The target is a SAF domain-containing protein from Amycolatopsis, possibly a single domain of it. Its binding site combines strands that offer backbone hydrogen bonds with largely nonpolar loops and helices.

Target sequence: MAEVSVFAVYESSTGNVVGAVKAIGTPVPAAEALVGAALPVRLSLKSGEVVTLSLAGRELAVHEADDQPAVFVEPLAYGVTRVPGQPAKPALAKLAKLPAPKFDGAGLLVTVPDKTSEPLAVFALVSEGGDTLPLSGTIKEGNDSVSLPVTVSAGAHAVLTLVAGRAGRLDEVGK

Starting minibinder, 75 residues: GPRQLYAIYGPGSKPRVHVEDDDLTDEDWRRIEAALSRDDMRRLRARLRRLGRRPRLREAAKEAMEVLFGIEVED

The predicted pose of the binder on its target:
Amino acid sequence: MAEVSVFAVYESSTGNVVGAVKAIGTPVPAAEALVGAALPVRLSLKSGEVVTLSLAGRELAVHEADDQPAVFVEPLAYGVTRVPGQPAKPALAKLAKLPAPKFDGAGLLVTVPDKTSEPLAVFALVSEGGDTLPLSGTIKEGNDSVSLPVTVSAGAHAVLTLVAGRAGRLDEVGK
Amino acid sequence: GPRQLYAIYGPGSKPRVHVEDDDLTDEDWRRIEAALSRDDMRRLRARLRRLGRRPRLREAAKEAMEVLFGIEVED
Repeated sequence: MAEVSVFAVYESSTGNVVGAVKAIGTPVPAAEALVGAALPVRLSLKSGEVVTLSLAGRELAVHEADDQPAVFVEPLAYGVTRVPGQPAKPALAKLAKLPAPKFDGAGLLVTVPDKTSEPLAVFALVSEGGDTLPLSGTIKEGNDSVSLPVTVSAGAHAVLTLVAGRAGRLDEVGK
Repeated sequence: GPRQLYAIYGPGSKPRVHVEDDDLTDEDWRRIEAALSRDDMRRLRARLRRLGRRPRLREAAKEAMEVLFGIEVED
């Protein structure tokens, strides 16, 4: 008897879920087969243009998700955290919302609602003329934001924003 | 080994069935068929009627996998 299995695909540096897989049988496809160009991240801009962001070159991992069916409806709302004292079983959980990012004079400003008590990994993808610009940074302990250096043309951009411990976002952001 | 039969879901895009070869084997079809419920078969028949013609095996298999994985029909 064939059995359908469900998996979350998450970005390793933040733990944020960026996609999902349903498969017949086991084992699940290897994370390498799911990396980058195979995992679509798309946004329809207000203009009607459809922009695809590439996760190529990003380290992705897979987590069992049979008990979290909402991960297929809103994958960006979920993340994988490592729980001290629970060996070899990181937890898949729904995360609190992240404010929308914006461009500032230094780059892409990523904000969390409150100053953090620990460093938070930040990863973003920004569309630019058919290209995907990957950005990485950290919201330092004691801060509530970081500006990720980037220069983009004026106009609308698709932006994927991932912050450790917060739900990811996919937004149209103006420059 | 057996072919990996799966669908990938990404943010902001419609899920897509991933099939590595042009044609499916009889074993692949049996695995898909064994996973379909009675309700799945009803939904599959509706999709195939919408095509308006007899589908080739690969087309029928992709429709069946889309039903199995809960991928909605597009306009």

The binder's first strand and the loop before it pair with target Ala20, Lys22 and Ile24, and its third helix lies alongside. Each trial makes one substitution in the parent sequence, the best design so far. Nobody has measured binding here; all structures and outcomes are computed predictions.

## Trial 1: E63L

Binder Glu63, in the third helix, has no lasting contact with the target. What does E63L do?

Predicted binding is stronger, and E63L joins the parent sequence. Leu63 makes no lasting contact either, but binder Gln4 now meets target Pro29 and binder Ile32 meets target Ile24, while binder Ser13 leaves target Arg42. The benefit is probably indirect, perhaps through how the helices settle.

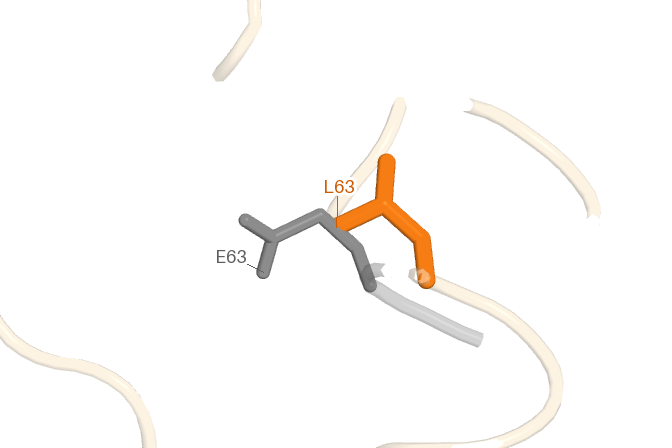
E63L, with the old side chain gray and the new one orange; target residues, otherwise blue, are too distant to appear. Throughout, dashed lines are the polar contacts of just the one model drawn; the text counts only contacts that most of the models share.

## Trial 2: I8R

On the first strand, binder Ile8 rests against target Leu34, Ala38 and Leu39. How does I8R fare?

It gives weaker predicted binding and is dropped. Arg8 keeps only target Ala38, and binder Tyr9 shifts from target Ala20 and Lys22 to Pro75. A charged group likely suits this nonpolar patch poorly.

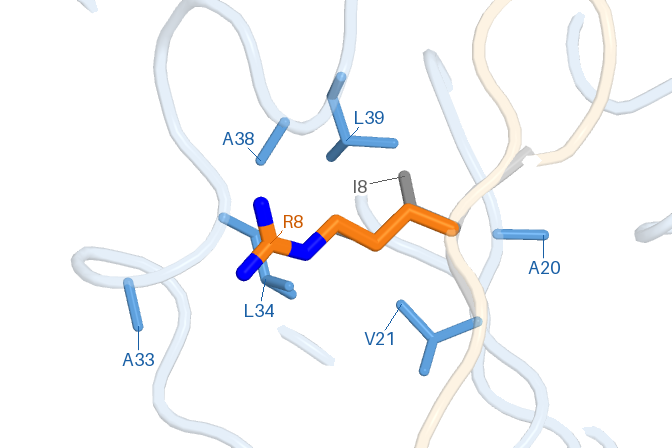
I8R with target Val21, Leu34, Ala38 and Leu39.

## Trial 3: F69E

From the third helix, binder Phe69 covers target Val4, Lys22, Ala23 and Ile24, and its backbone hydrogen-bonds to that lysine. What follows from F69E?

Predicted binding is far weaker, so Phe69 stays. Glu69 touches only target Lys22, forming a salt bridge, and binder Glu74 forms another with target Arg42. These charge pairs apparently cannot replace the ring's broad nonpolar cover.

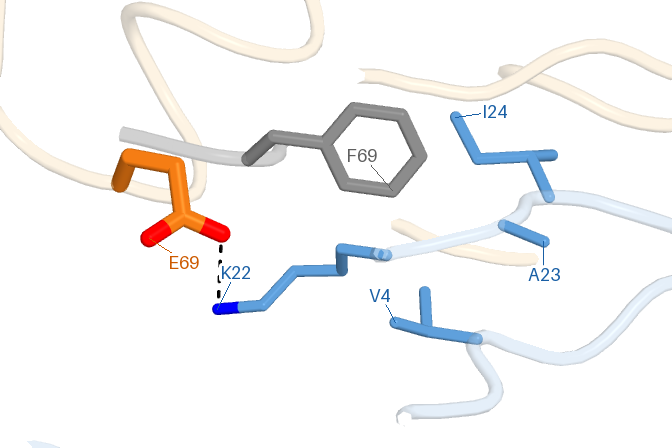
F69E with target Val4, Lys22, Ala23 and Ile24.

## Trial 4: P11E

Binder Pro11, in a loop, sits among target Val18, Val41 and Leu76 and shares a backbone hydrogen bond with target Arg42. What happens with P11E?

The substitution weakens predicted binding and is set aside. Glu11 retains the hydrogen bond and touches target Pro75 and Leu76, but loses both valines. Proline's compact ring probably fits them better and steadies the loop.

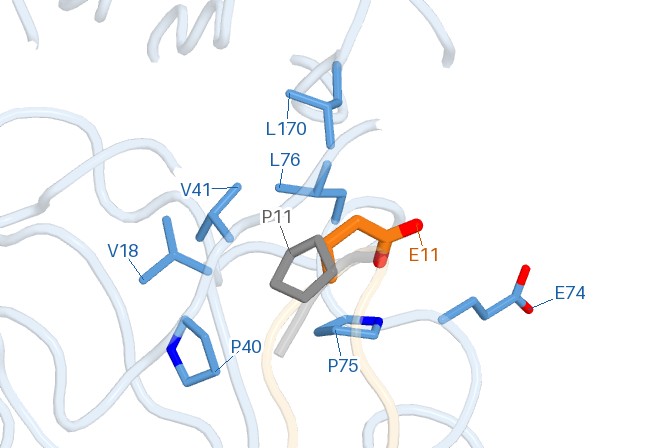
P11E among target Val18, Val41, Pro75 and Leu76.

## Trial 5: L5V

Just before the first strand, binder Leu5 meets target Ile24 through both its side chain and a backbone hydrogen bond. How does L5V compare?

Predicted binding is much weaker, and Leu5 remains. The variant cannot be placed reliably on the target, so its contacts are unknown. Valine is shorter and branches next to the backbone, which may disturb the local fit.

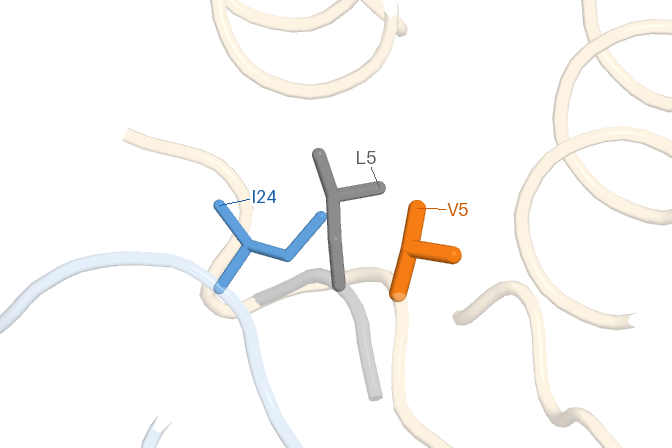
L5V beside target Ile24.

## Trial 6: A7D

Binder Ala7, in the first strand, pairs backbone to backbone with target Lys22. What is the effect of A7D?

Far weaker predicted binding rules it out. No dependable bound arrangement emerges, so contacts offer no explanation. Despite the nearby lysine, aspartate may disrupt pairing because it favors strands poorly and is costly to bury.

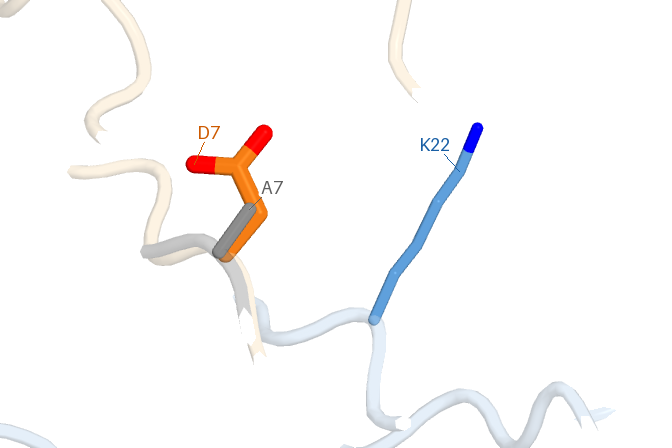
A7D beside target Lys22.

## Trial 7: Q4R

In the binder's opening loop, Gln4 lies against target Pro29. What does Q4R change?

Binding is predicted to be weaker, so Gln4 is kept. Arg4 only grazes target Ala30, while binder Tyr6 loses target Pro29 and binder Ile32 loses target Ile24. The longer, charged side chain seems to fit this target loop less closely.

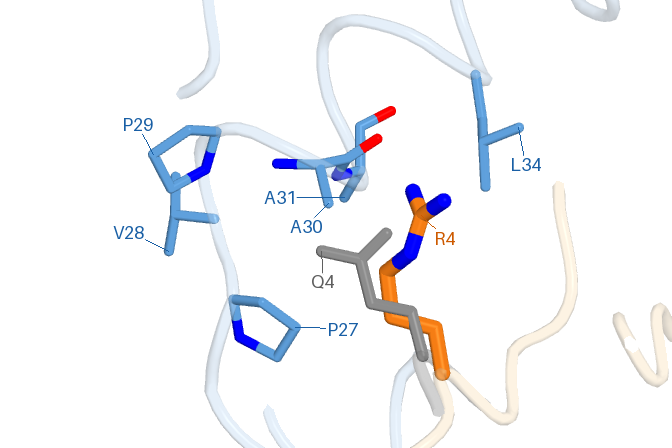
Q4R near target Pro27, Pro29 and Ala30.

## Trial 8: L5I

L5I swaps binder Leu5, which leans on target Ile24, for its isomer. What results?

Predicted binding is far weaker, and the parent sequence stands. Ile5 preserves both the packing and the backbone bond, yet binder Tyr9 loses target Lys22 and binder Ile32 loses target Ile24. Isoleucine branches where valine does, suggesting that shape is the problem in both.

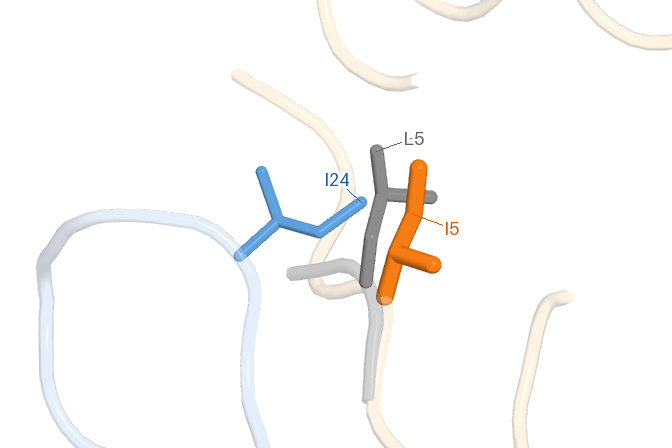
L5I beside target Ile24.

## Trial 9: Y9M

Binder Tyr9, on the first strand, shares a backbone hydrogen bond with target Ala20 and contacts target Ala20, Lys22 and Phe72. How does Y9M fare?

With stronger predicted binding, Y9M enters the parent sequence. Met9 keeps the backbone bond and nestles against target Phe72 and Pro75, and binder Pro15 also reaches that phenylalanine. Flexible, nonpolar methionine may follow this helical surface better than a rigid ring.

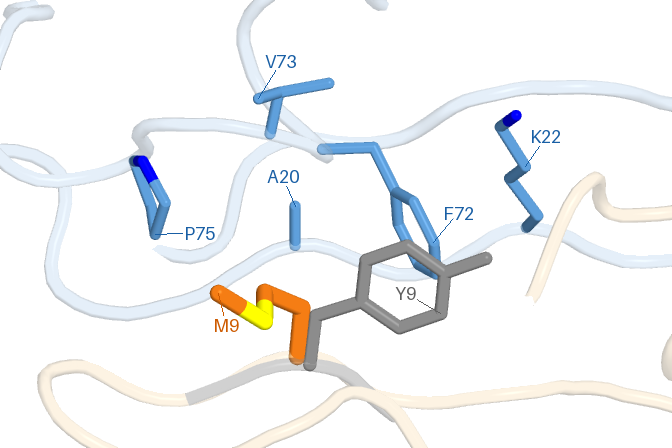
Y9M with target Ala20, Lys22, Phe72 and Pro75.

## Trial 10: L5I

Binder Leu5 still contacts target Ile24. What does L5I do with binder Met9 present?

Again predicted binding is far weaker, and leucine stays. Ile5 holds the same contacts, but binder Ile32 and Ala35 lose target Ile24 and Ala2, respectively. Branching near the backbone may nudge the binder's first helix away.

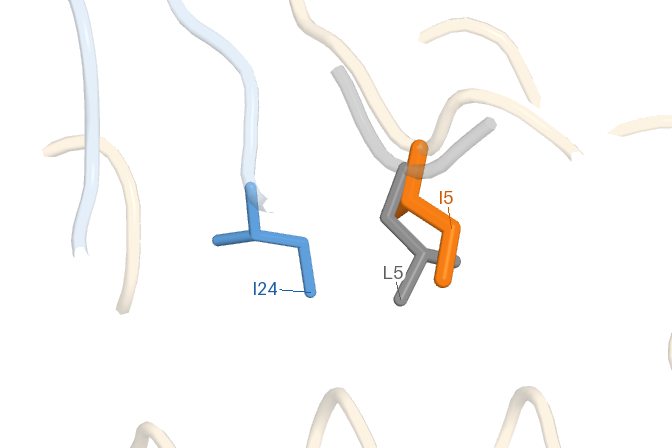
L5I next to target Ile24.

## Trial 11: P15R

The binder's loop residue Pro15 now rests on target Phe72. What comes of P15R?

It makes predicted binding much weaker and is discarded. Arg15 loses the phenylalanine and merely brushes target Val73. Proline likely supplies both ring-to-ring packing and a constrained loop shape.

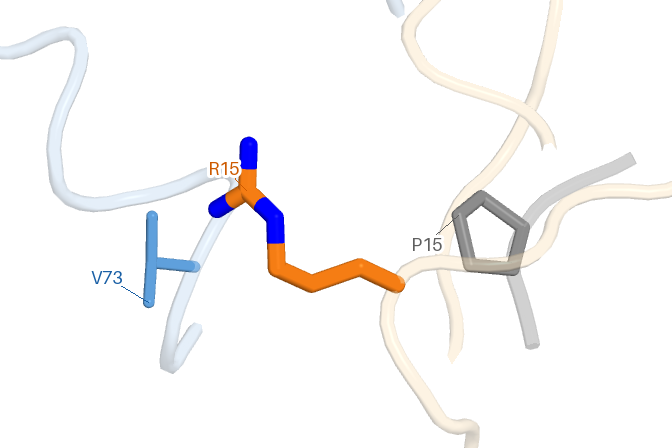
P15R near target Val73, with the old binder overlaid on the new pose.

## Trial 12: Q4L

In the current parent sequence, binder Gln4 touches target Pro27 and Pro29. How does Q4L compare?

Predicted binding is far weaker, so glutamine remains. Leu4 keeps only target Pro29. Binder Ile8, Met9 and Ile32 lose target Leu34, Pro75 and Ile24, respectively, although binder Ala35, Met65 and Phe69 gain contacts. The binder appears to shift; with arginine also disfavored, glutamine's shape and uncharged polar tip may matter.

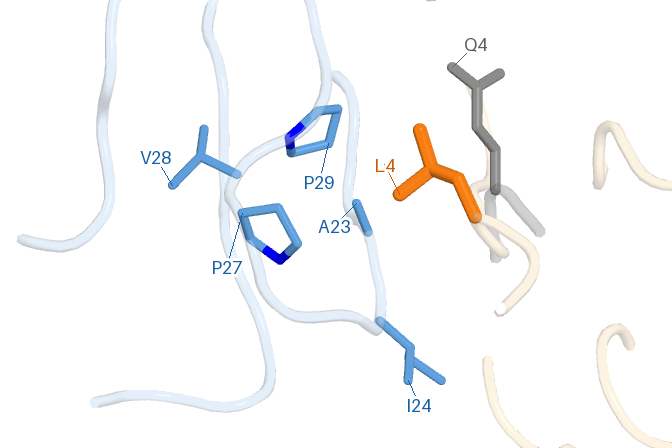
Q4L with target Ile24, Pro27 and Pro29.

## Trial 13: I8R

Binder Ile8 now contacts target Val21, Leu34 and Leu39. What does I8R do in this setting?

Once more, predicted binding is weaker and Ile8 is retained. Arg8 touches target Val21 and Leu34 and hydrogen-bonds to the target backbone at Leu34, Gly36 and Ala38, but gives up Leu39. The new bonds probably do not repay the cost of partly burying a charge.

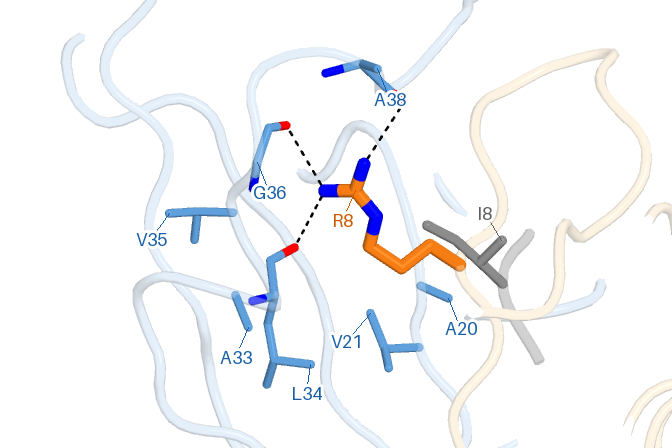
I8R with target Val21, Leu34, Gly36 and Ala38.

## Trial 14: K14E

Binder Lys14 sits in a loop without persistent target contact. What follows when K14E reverses its charge?

Predicted binding is about the same, and the substitution is not adopted. Glu14 likewise has no steady partner, which probably explains the tolerance. Binder Ala35 loses target Ala2 at little apparent cost.

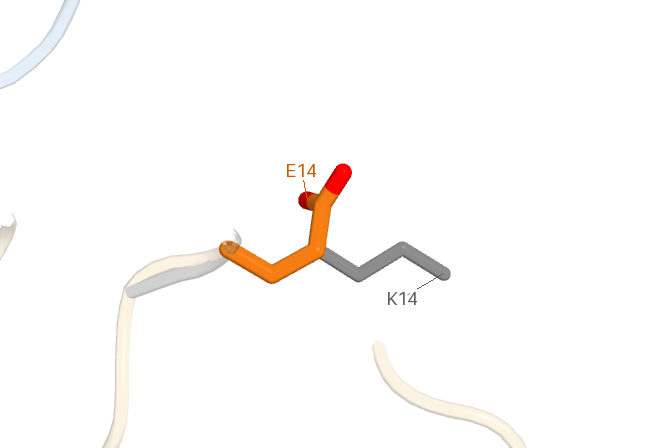
K14E, with no target residue near enough to show.

## Trial 15: S13T

In the same loop, binder Ser13 touches target Pro40. What is the effect of S13T?

It leaves predicted binding essentially unchanged, so serine stays. Thr13 reaches target Arg42 as well as Pro40, while binder Ala35 loses target Ala2. There seems to be room for an extra methyl group, but no net reward.

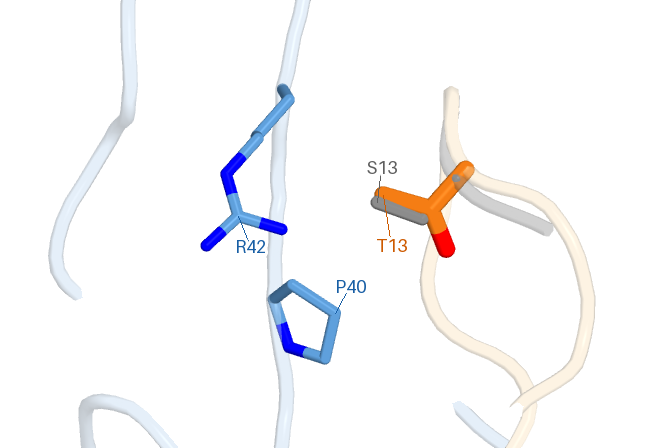
S13T with target Pro40 and Arg42.

## Trial 16: S13M

S13M lengthens the side chain of binder Ser13, beside target Pro40. How does it fare?

Predicted binding is far weaker, and the substitution is dropped. Like threonine, Met13 contacts target Pro40 and Arg42, but binder Met9, Pro15 and Ile32 lose target Pro75, Phe72 and Ile24, respectively. Binder Ala35 and Phe69 gain contacts, suggesting that the added bulk shifts the binder into a poorer fit.

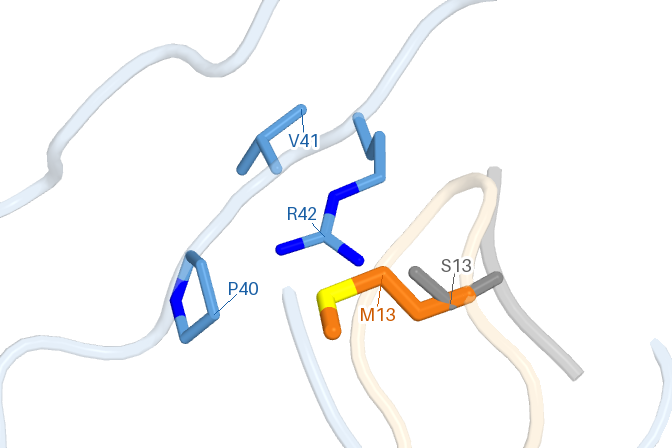
S13M with target Pro40, Val41 and Arg42.

## What the target wants

The best design carries E63L and Y9M, and its predicted binding is far stronger than the starting design's, with a confidently modelled interface.

Final sequence: GPRQLYAIMGPGSKPRVHVEDDDLTDEDWRRIEAALSRDDMRRLRARLRRLGRRPRLREAAKLAMEVLFGIEVED

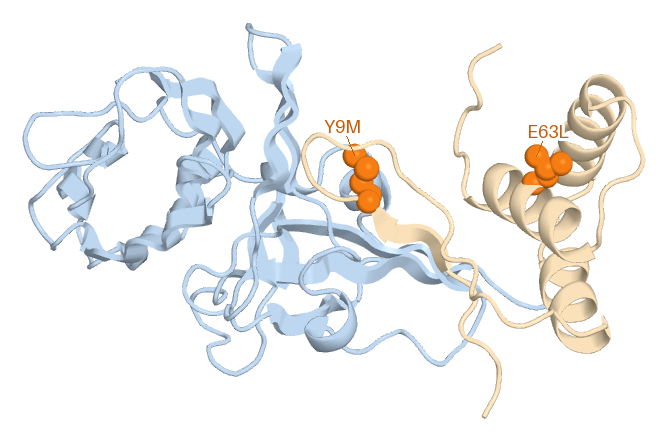
The final complex, with the target pale blue, the binder pale orange and the E63L and Y9M side chains as orange spheres.

The predictions favor a binder whose residues 5, 7, 9 and 11 form backbone hydrogen bonds with target Ile24, Lys22, Ala20 and Arg42, surrounded by well-fitted nonpolar side chains. Binder Ile8 covers target Val21, Leu34 and Leu39, and binder Pro11 covers target Val18, Val41 and Leu76. The binder's flexible Met9 and rigid Pro15 share target Phe72, while its aromatic Phe69 spans target Val4 and Lys22 through Ile24.

Elsewhere on the binder, they favor glutamine at 4, leucine at 5, alanine at 7, a small residue at 13 and leucine at 63, away from the interface; position 14 accepts either charge. They disfavor valine or isoleucine at 5, bulk at 13, and the charged replacements tried at 4, 7, 8, 11, 15 and 69, even where these add salt bridges or hydrogen bonds.